User: The target is a leucine-rich repeat-containing N-terminal plant-type domain-containing protein from rosids.

Target sequence: MNLAVSYTFVLTTYVVFNLIFGLSSTMPVHSSYQIKVFFPEERDALMQIRDSVSSTLDLHGNWTGPPCNQNLGRWAGIICSNWHVVGLVLEGIQLTGSLPPTFLQNISFLANLSFRNNSIYGPLPNLSNLVSLESVFFSYNRFTGPIPSEYIELPNLKQLELQQNYLDGEIPPFDQPTLTLFQCVL

Starting minibinder: MFTEEQLQEIRELVAAMLEEIDDEYKALSPEEKAEMVEEMAEAAATVIRRRHGDDPNMRFFAEKN

Predicted complex (target, then binder):
């Protein structure tokens, strides 16, 4: 009796485990369930931008659940790689409002950032420690204040577009060897 | 290693999936269910850690294909 129950218990556990996690080498798939991962700190950071601006795109309706399915972005304007957010690209959707000053720091794999062609006002955001950033496009907005000098420390920055805003102050000494496109007219 | 919060989340997912798909699990006593869930969750945590690492901020969810 106990041996028969133990055999069935082990077999059932093995079958369910392999189906759930996709590790079966010898058993057919009985269920399409998969356990997936996400990073709430990335999601919560994105929700701060959603809550700070209005737009013609229904971000509250679209930005629900986990942002990523492995390499596929589930949210409009969100690009993913290996379950992480690597791109935030919201262009030409009449974003209006101001950005939180430090919300992006929890999106630590962010490589592409664009708010090009919107109506965002207030200061440029803090991008410190976003070491994966390659492209930053803030052109054609209503940003004010100085260009943060900390942007010169972005080690992988290749493209920076800040033109067509209301920025002031001195242009920081951008001399990163990776920077191949820089546009700024104060 | 996963935190206790992460391990508990995995246990809850395993238990929910077993309740849905395994008739023999449904018939187990609460104590037997807890033993099966603990054993399967430990195995699941090992696989998840190998596949995704053990970032303490990582969370889990189940999704049908």
């Amino acid at each position: 009796m106990n041996l028969a129950v133990s055999y069935t218990f082990v077999l059932t556990t093995y079958v369910v485990f392999n189906l759930i996690f996709g590790l079966s080498s010898t058993m057919p798939v009985h269920s399409s369930y998969q356990i997936k991962v996400f990073f709430p700190e990335e999601r919560d950071a994105l929700m701060q931008i959603r809550d700070s601006v209005s737009s013609t795109l229904d971000l509250h309706g679209n930005w629900t659940g986990p942002p990523c399915n492995q390499n596929l972005g589930r949210w409009a304007g969100i690009i993913c790689s290996n379950w992480h957010v690597v791109g935030l690209v919201l262009e030409g959707i009449q974003l209006t409002g101001s950005l939180p000053p430090t919300f992006l720091q929890n999106i630590s794999f962010l490589a592409n950032l664009s708010f090009r062609n919107n109506s965002i006002y207030g200061p440029l955001p803090n991008l410190s420690n976003l070491v994966s950033l390659e492209s930053v496009f803030f052109s054609y907005n209503r940003f004010t204040g100085p260009i943060p000098s900390e942007y010169i420390e972005l080690p992988n920055l290749k493209q920076l577009e800040l033109q067509q805003n209301y920025l002031d102050g001195e242009i920081p000494p951008f001399d990163q060897p990776t920077l191949t496109l820089f546009q700024c007219v104060l | 290693m996963f935190t206790e919060e992460q391990l508990q989340e995995i246990r809850e997912l395993v238990a929910a999936m077993l309740e849905e798909i395994d008739d023999e699990y449904k018939a187990l006593s609460p104590e037997e269910k807890a033993e099966m869930v603990e054993e399967m969750a430990e195995a699941a945590a090992t696989v998840i850690r190998r596949r995704h690492g053990d970032d303490p901020n990582m969370r889990f969810f189940a999704e049908k294909n």

The structures here are computer models, and every effect on binding is predicted from them rather than measured.

In the first trial, would I48L be expected to help or hurt the interaction?

Reply: Help, the prediction says. Ile48, in the binder's third helix, rests against the target's Ile35. Leucine keeps that contact and also reaches the target's Ile20. It is equally large and nonpolar but branches farther from the backbone, which probably suits the space between these isoleucines. This becomes the running best.

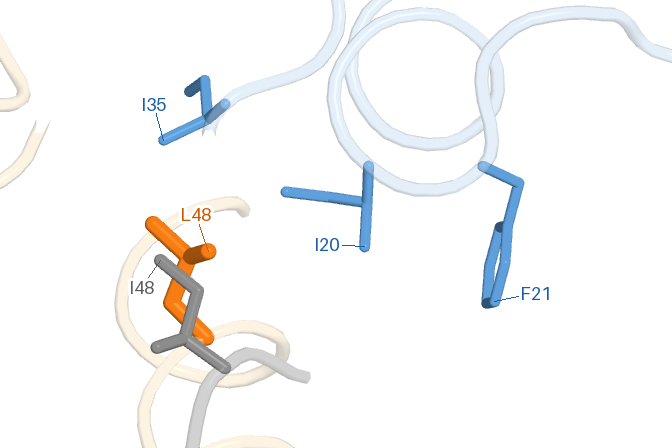
The I48L substitution beside target Ile20, Phe21 and Ile35, with the old side chain gray, the new one orange and target residues blue. The close-ups each come from a single predicted structure, whose polar contacts are dashed; some don't hold up in repeat predictions, and the text doesn't count them.

User: Is predicted binding preserved, improved or reduced following R51K/M58L?

Reply: Greatly reduced. The binder's Arg51, in the third helix, hydrogen-bonds to the backbone of target Ile20, while its loop residue Met58 lies against target Val37 and Phe39. The variant has no reliable modelled placement, so its contacts are unknown. Lysine's shorter reach or leucine's branching could be responsible, and neither is kept.

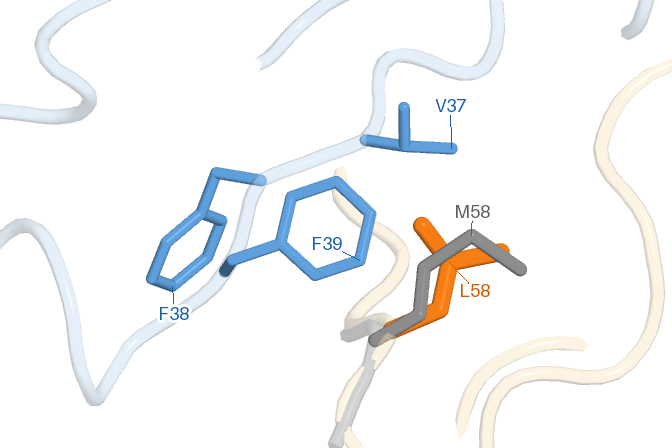
The M58L substitution with target Val37, Phe38 and Phe39.

User: Does E24V/H52V weaken or strengthen binding in the model?

Reply: It weakens it. In the binder's second helix, Glu24 leans on target Tyr7, which valine only grazes. At the end of the third helix, Val52 retains histidine's contacts with target Val37 and Trp83. The binder gains some contacts through its first helix, but its Glu63 loses a salt bridge to target Lys36. The losses may outweigh the gains, though neither substitution can be singled out.

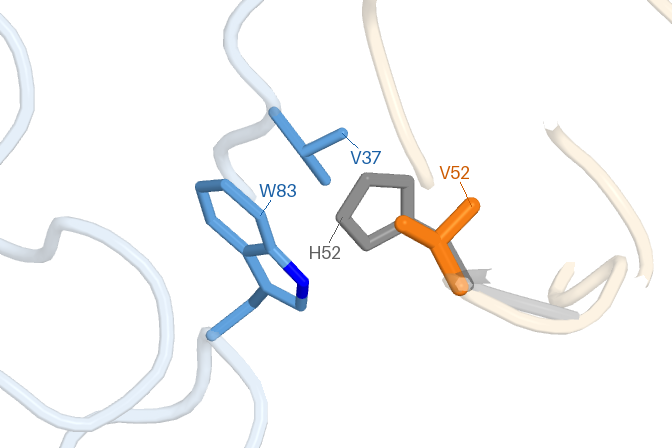
The H52V substitution with target Val37 and Trp83.

User: Is the E39I/A62L variant worth pursuing for binding?

Reply: Yes, it is predicted to bind better. Glu39, in the binder's third helix, has no consistent partner, and isoleucine just brushes target Thr12. On the binder's strand, Ala62 and its replacement both meet target Tyr33, but leucine offers the ring more nonpolar surface. That could explain the gain, which comes despite binder Arg51 losing its hydrogen bond, though the substitutions aren't tested separately. Both join the running best.

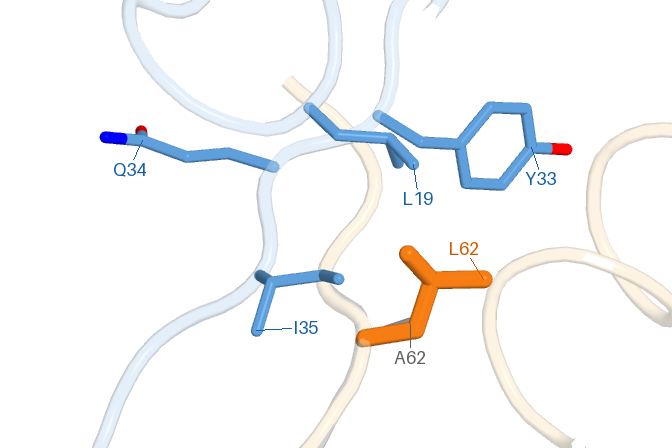
The A62L substitution with target Leu19, Tyr33, Gln34 and Ile35.

User: Would F61Y help or hurt the modelled interaction?

Reply: Neither, really. The binder's strand residue Phe61 pairs backbone to backbone with target Lys36 and nestles against Lys36, Val37, Phe38 and Pro66. Tyrosine does the same, and its hydroxyl finds no new partner. Either ring seems to serve, and phenylalanine stays.

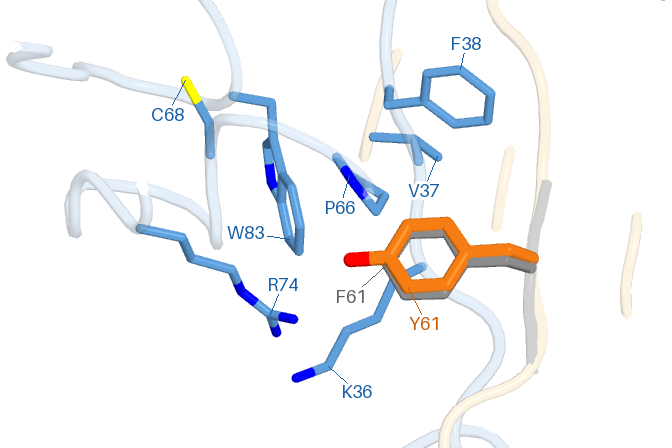
The F61Y substitution with target Lys36, Val37, Phe38, Pro66, Cys68, Arg74 and Trp83.

User: Following A44P, is computed binding preserved, improved or reduced?

Reply: Reduced. Ala44, midway along the binder's third helix, lightly touches target Ile20. Proline also skims target Val15 and Val16, and binder Arg51 regains its hydrogen bond, but binder Glu20 no longer rests against target Tyr33. Proline lacks the backbone NH that a helix uses for hydrogen bonding, so helix strain is a plausible cause.

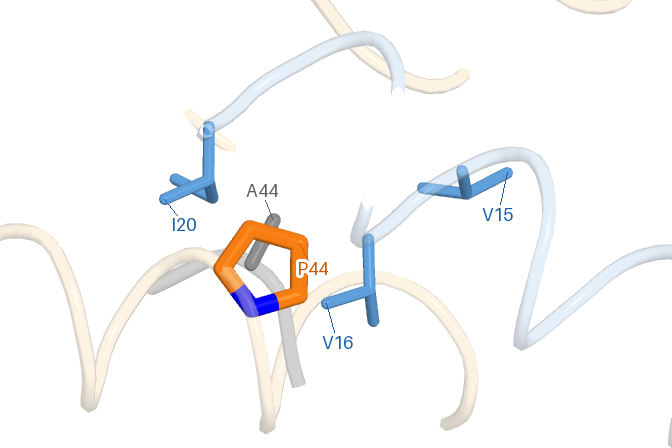
The A44P substitution with target Val15, Val16 and Ile20.

User: Is N57K/E63Y predicted to weaken or strengthen binding?

Reply: To weaken it. Replacing the binder's loop residue Asn57 with lysine adds a salt bridge to its neighbor, target Glu41. On the binder's strand, Tyr63 keeps the backbone bond to target Gln34 but forfeits glutamate's salt bridges to target Lys36 and Arg74. Removing the negative charge beside those basic residues may cost more than the lysine brings.

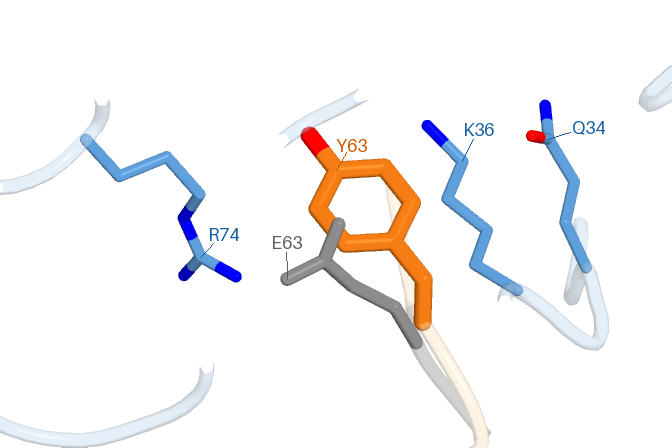
The E63Y substitution with target Gln34, Lys36 and Arg74.

User: Do the predictions make M40I/F61Y worth pursuing?

Reply: Not for binding; it's about unchanged. In the binder's third helix, isoleucine covers the same target residues as Met40: Leu11, Thr12 and Val15. Binder Tyr61 again reproduces phenylalanine's contacts. Since F61Y alone makes little difference, position 40 apparently accepts either nonpolar side chain. The running best stands.

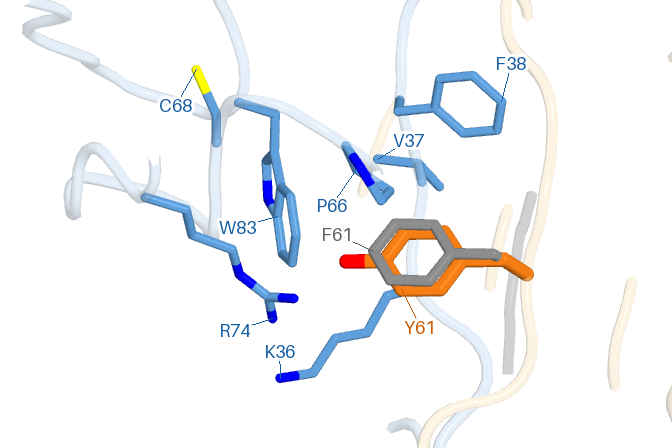
The F61Y substitution from this pair, with target Lys36, Val37, Phe38, Pro66, Cys68, Arg74 and Trp83.

User: Would L13A/M17A be expected to help or hurt?

Reply: Help, by the prediction. Both sit in the binder's first helix. Ala13 still meets target Ile35, as leucine does, while Ala17 keeps target Leu19 but gives up methionine's contacts with Val15 and Tyr33. Elsewhere, binder Arg51 recovers its hydrogen bond to the backbone of target Ile20, and binder Asn65 gains one to target Lys36. Smaller side chains may let the binder settle more comfortably, though their separate contributions are unknown. Both are carried into the running best.

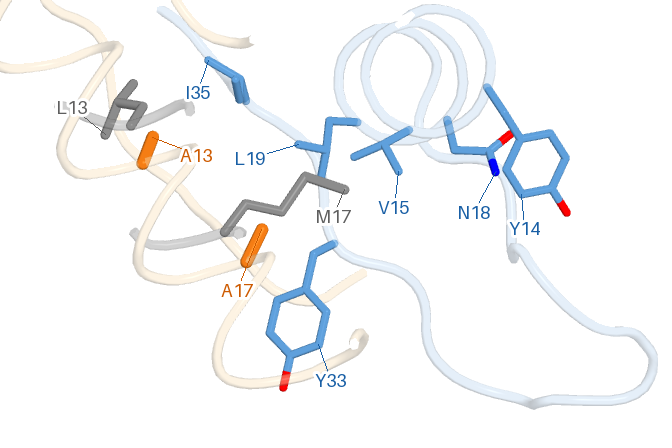
The L13A and M17A substitutions with target Tyr14, Val15, Asn18, Leu19, Tyr33 and Ile35.

User: Is modelled binding preserved, improved or reduced with E9F/I39E?

Reply: Roughly preserved. In the binder's first helix, Glu9 has no lasting contact, whereas phenylalanine reaches target Ile35. Restoring glutamate at binder position 39 removes a faint touch on target Thr12. Meanwhile, binder Glu20 and Ile21 leave target Tyr33, with Glu20 hydrogen-bonding to target Ser32 instead. Gains and losses seem to cancel, and the pair is not adopted.

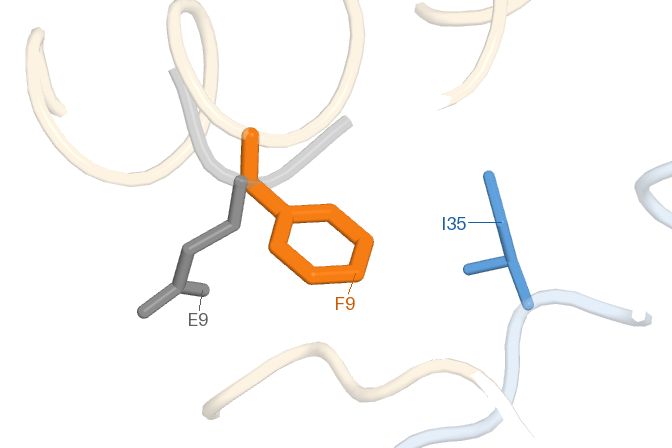
The E9F substitution with target Ile35.

User: Does M58H/F61E weaken or strengthen predicted binding?

Reply: It weakens it sharply, and the model cannot position the variant with confidence. In the running best, Met58 and Phe61 cover the target's nonpolar stretch from Val37 to Phe39, with Phe61 also against target Pro66. Histidine is more polar than methionine, and glutamate puts a charge in place of a ring, so either could spoil that fit.

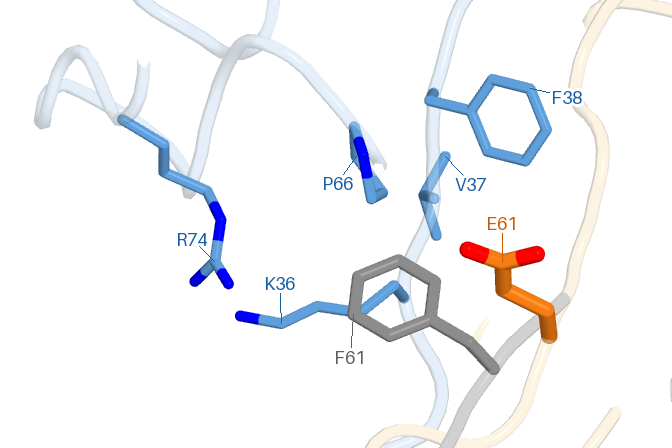
The F61E substitution with target Lys36, Val37, Phe38, Pro66 and Arg74.

User: Is the R51K/N57D variant worth pursuing?

Reply: No, it is predicted to bind far worse. Binder Lys51 keeps the hydrogen bond to the backbone of target Ile20 but loses arginine's contact with target Phe21. Binder Asp57 brings a negative charge close to target Glu41, where asparagine is neutral, so repulsion is likely. Both variants containing R51K fare very poorly, which casts suspicion on it, although it never appears alone.

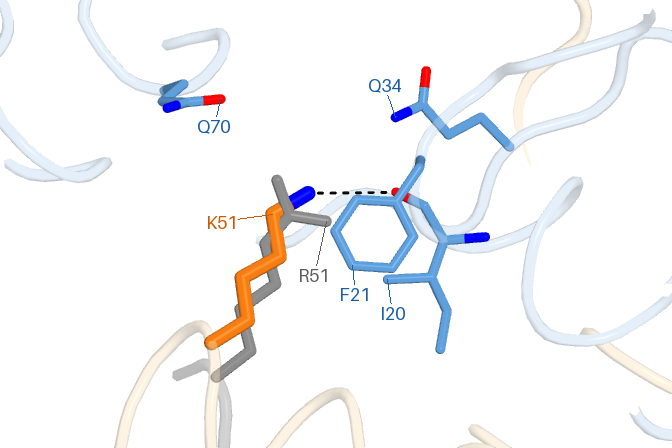
The R51K substitution with target Ile20, Phe21, Gln34 and Gln70.

User: Would N65F help or hurt the computed interaction?

Reply: Hurt. Asn65, the binder's last residue, hydrogen-bonds to target Ser32, Gln34 and Lys36. Phenylalanine keeps the backbone pairing with Ser32 and spreads over target Gly22, Ser32, Tyr33 and Gln34, but its ring cannot replace the amide's bonds. Polar partnering appears to matter more here than added surface.

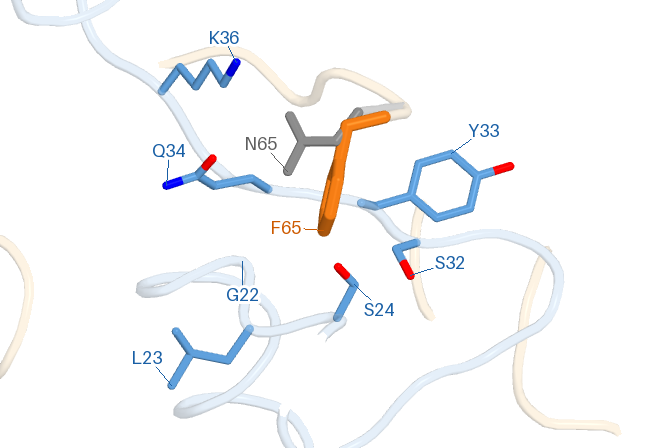
The N65F substitution with target Gly22, Leu23, Ser24, Ser32, Tyr33, Gln34 and Lys36.

User: Is predicted binding preserved, improved or reduced after V14L/L48E?

Reply: Heavily reduced, with no trustworthy arrangement of the complex. Val14, in the binder's first helix, only grazes target Ile35, while binder Leu48 sits against target Ile20 and Ile35. Burying glutamate between those oily side chains is the likelier problem, but crowding from the larger Leu14 cannot be excluded.

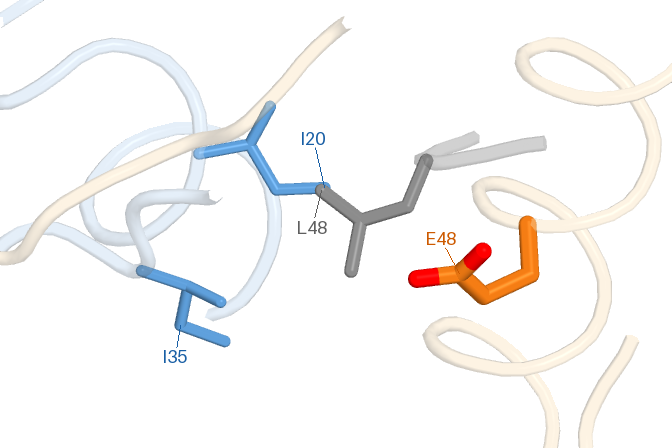
The L48E substitution with target Ile20 and Ile35, the variant laid onto the earlier design's pose.

User: Does A44K weaken or strengthen binding, as modelled?

Reply: It weakens it severely. In the running best, Ala44 fits against target Val16. With lysine the binder shifts, and the new side chain merely brushes target Ile35. The binder's Ala17, Met40 and Val47 lose their contacts with target Leu19, Thr12 and Ile20, respectively. A long, charged residue probably cannot fit this close, nonpolar site.

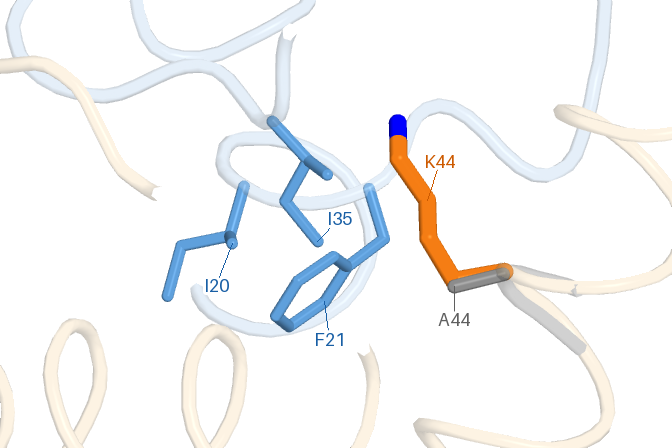
The A44K substitution with target Ile20, Phe21 and Ile35, the old binder laid onto the new pose.

User: Is A43V/E63M worth pursuing for binding?

Reply: No, its predicted binding is much worse. Ala43, in the binder's third helix, skims target Thr12 and Val16, while valine, a poorer helix former, holds no steady contact. Binder Met63 keeps the backbone bond to target Gln34 but loses the salt bridges to target Lys36 and Arg74. That echoes E63Y, though neither replacement of Glu63 is tested alone.

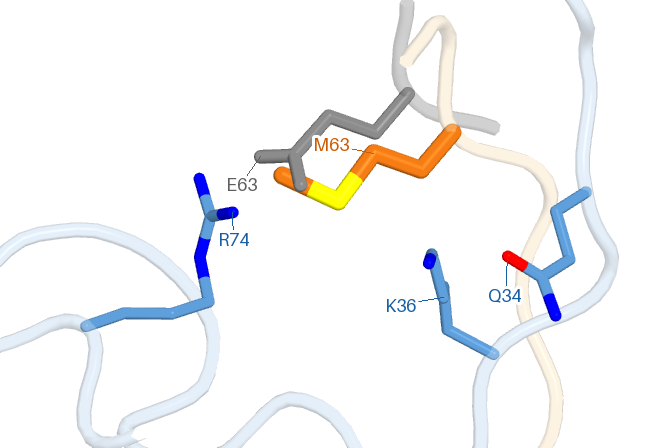
The E63M substitution with target Gln34, Lys36 and Arg74.

User: Which design is best overall, and what does this target want from a binder?

Reply: The best carries L13A/M17A/E39I/I48L/A62L. It is predicted to bind far better than the start, with a confidently modelled interface.

Final sequence: MFTEEQLQEIREAVAAALEEIDDEYKALSPEEKAEMVEIMAEAAATVLRRRHGDDPNMRFFLEKN

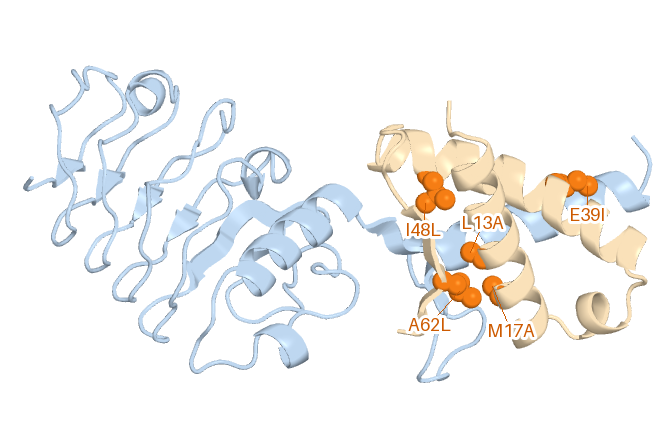
The whole final complex, with the target pale blue, the binder pale orange and side chains that differ from the start as orange spheres.

The predictions favor a binder strand that pairs with the target's backbone from Ser32 to Phe38. Along and beside it, they favor methionine at binder position 58, phenylalanine or tyrosine at 61 and probably leucine at 62 to cover nonpolar surface. Glutamate at 63 complements target Lys36 and Arg74, and asparagine at 65 supplies hydrogen bonds.

In the binder's helices, they favor leucine at 48 against target Ile20 and Ile35, alanine at 44, methionine or isoleucine at 40, and alanines together at 13 and 17. Arg51 seems worth keeping for its reach to target Ile20 and Phe21.

They disfavor proline or lysine at binder position 44 and phenylalanine at 65. Less certainly, since these changes come in pairs, they argue against acidic residues at 48, 57 or 61, replacing Met58 or Arg51, and removing the charge at 63.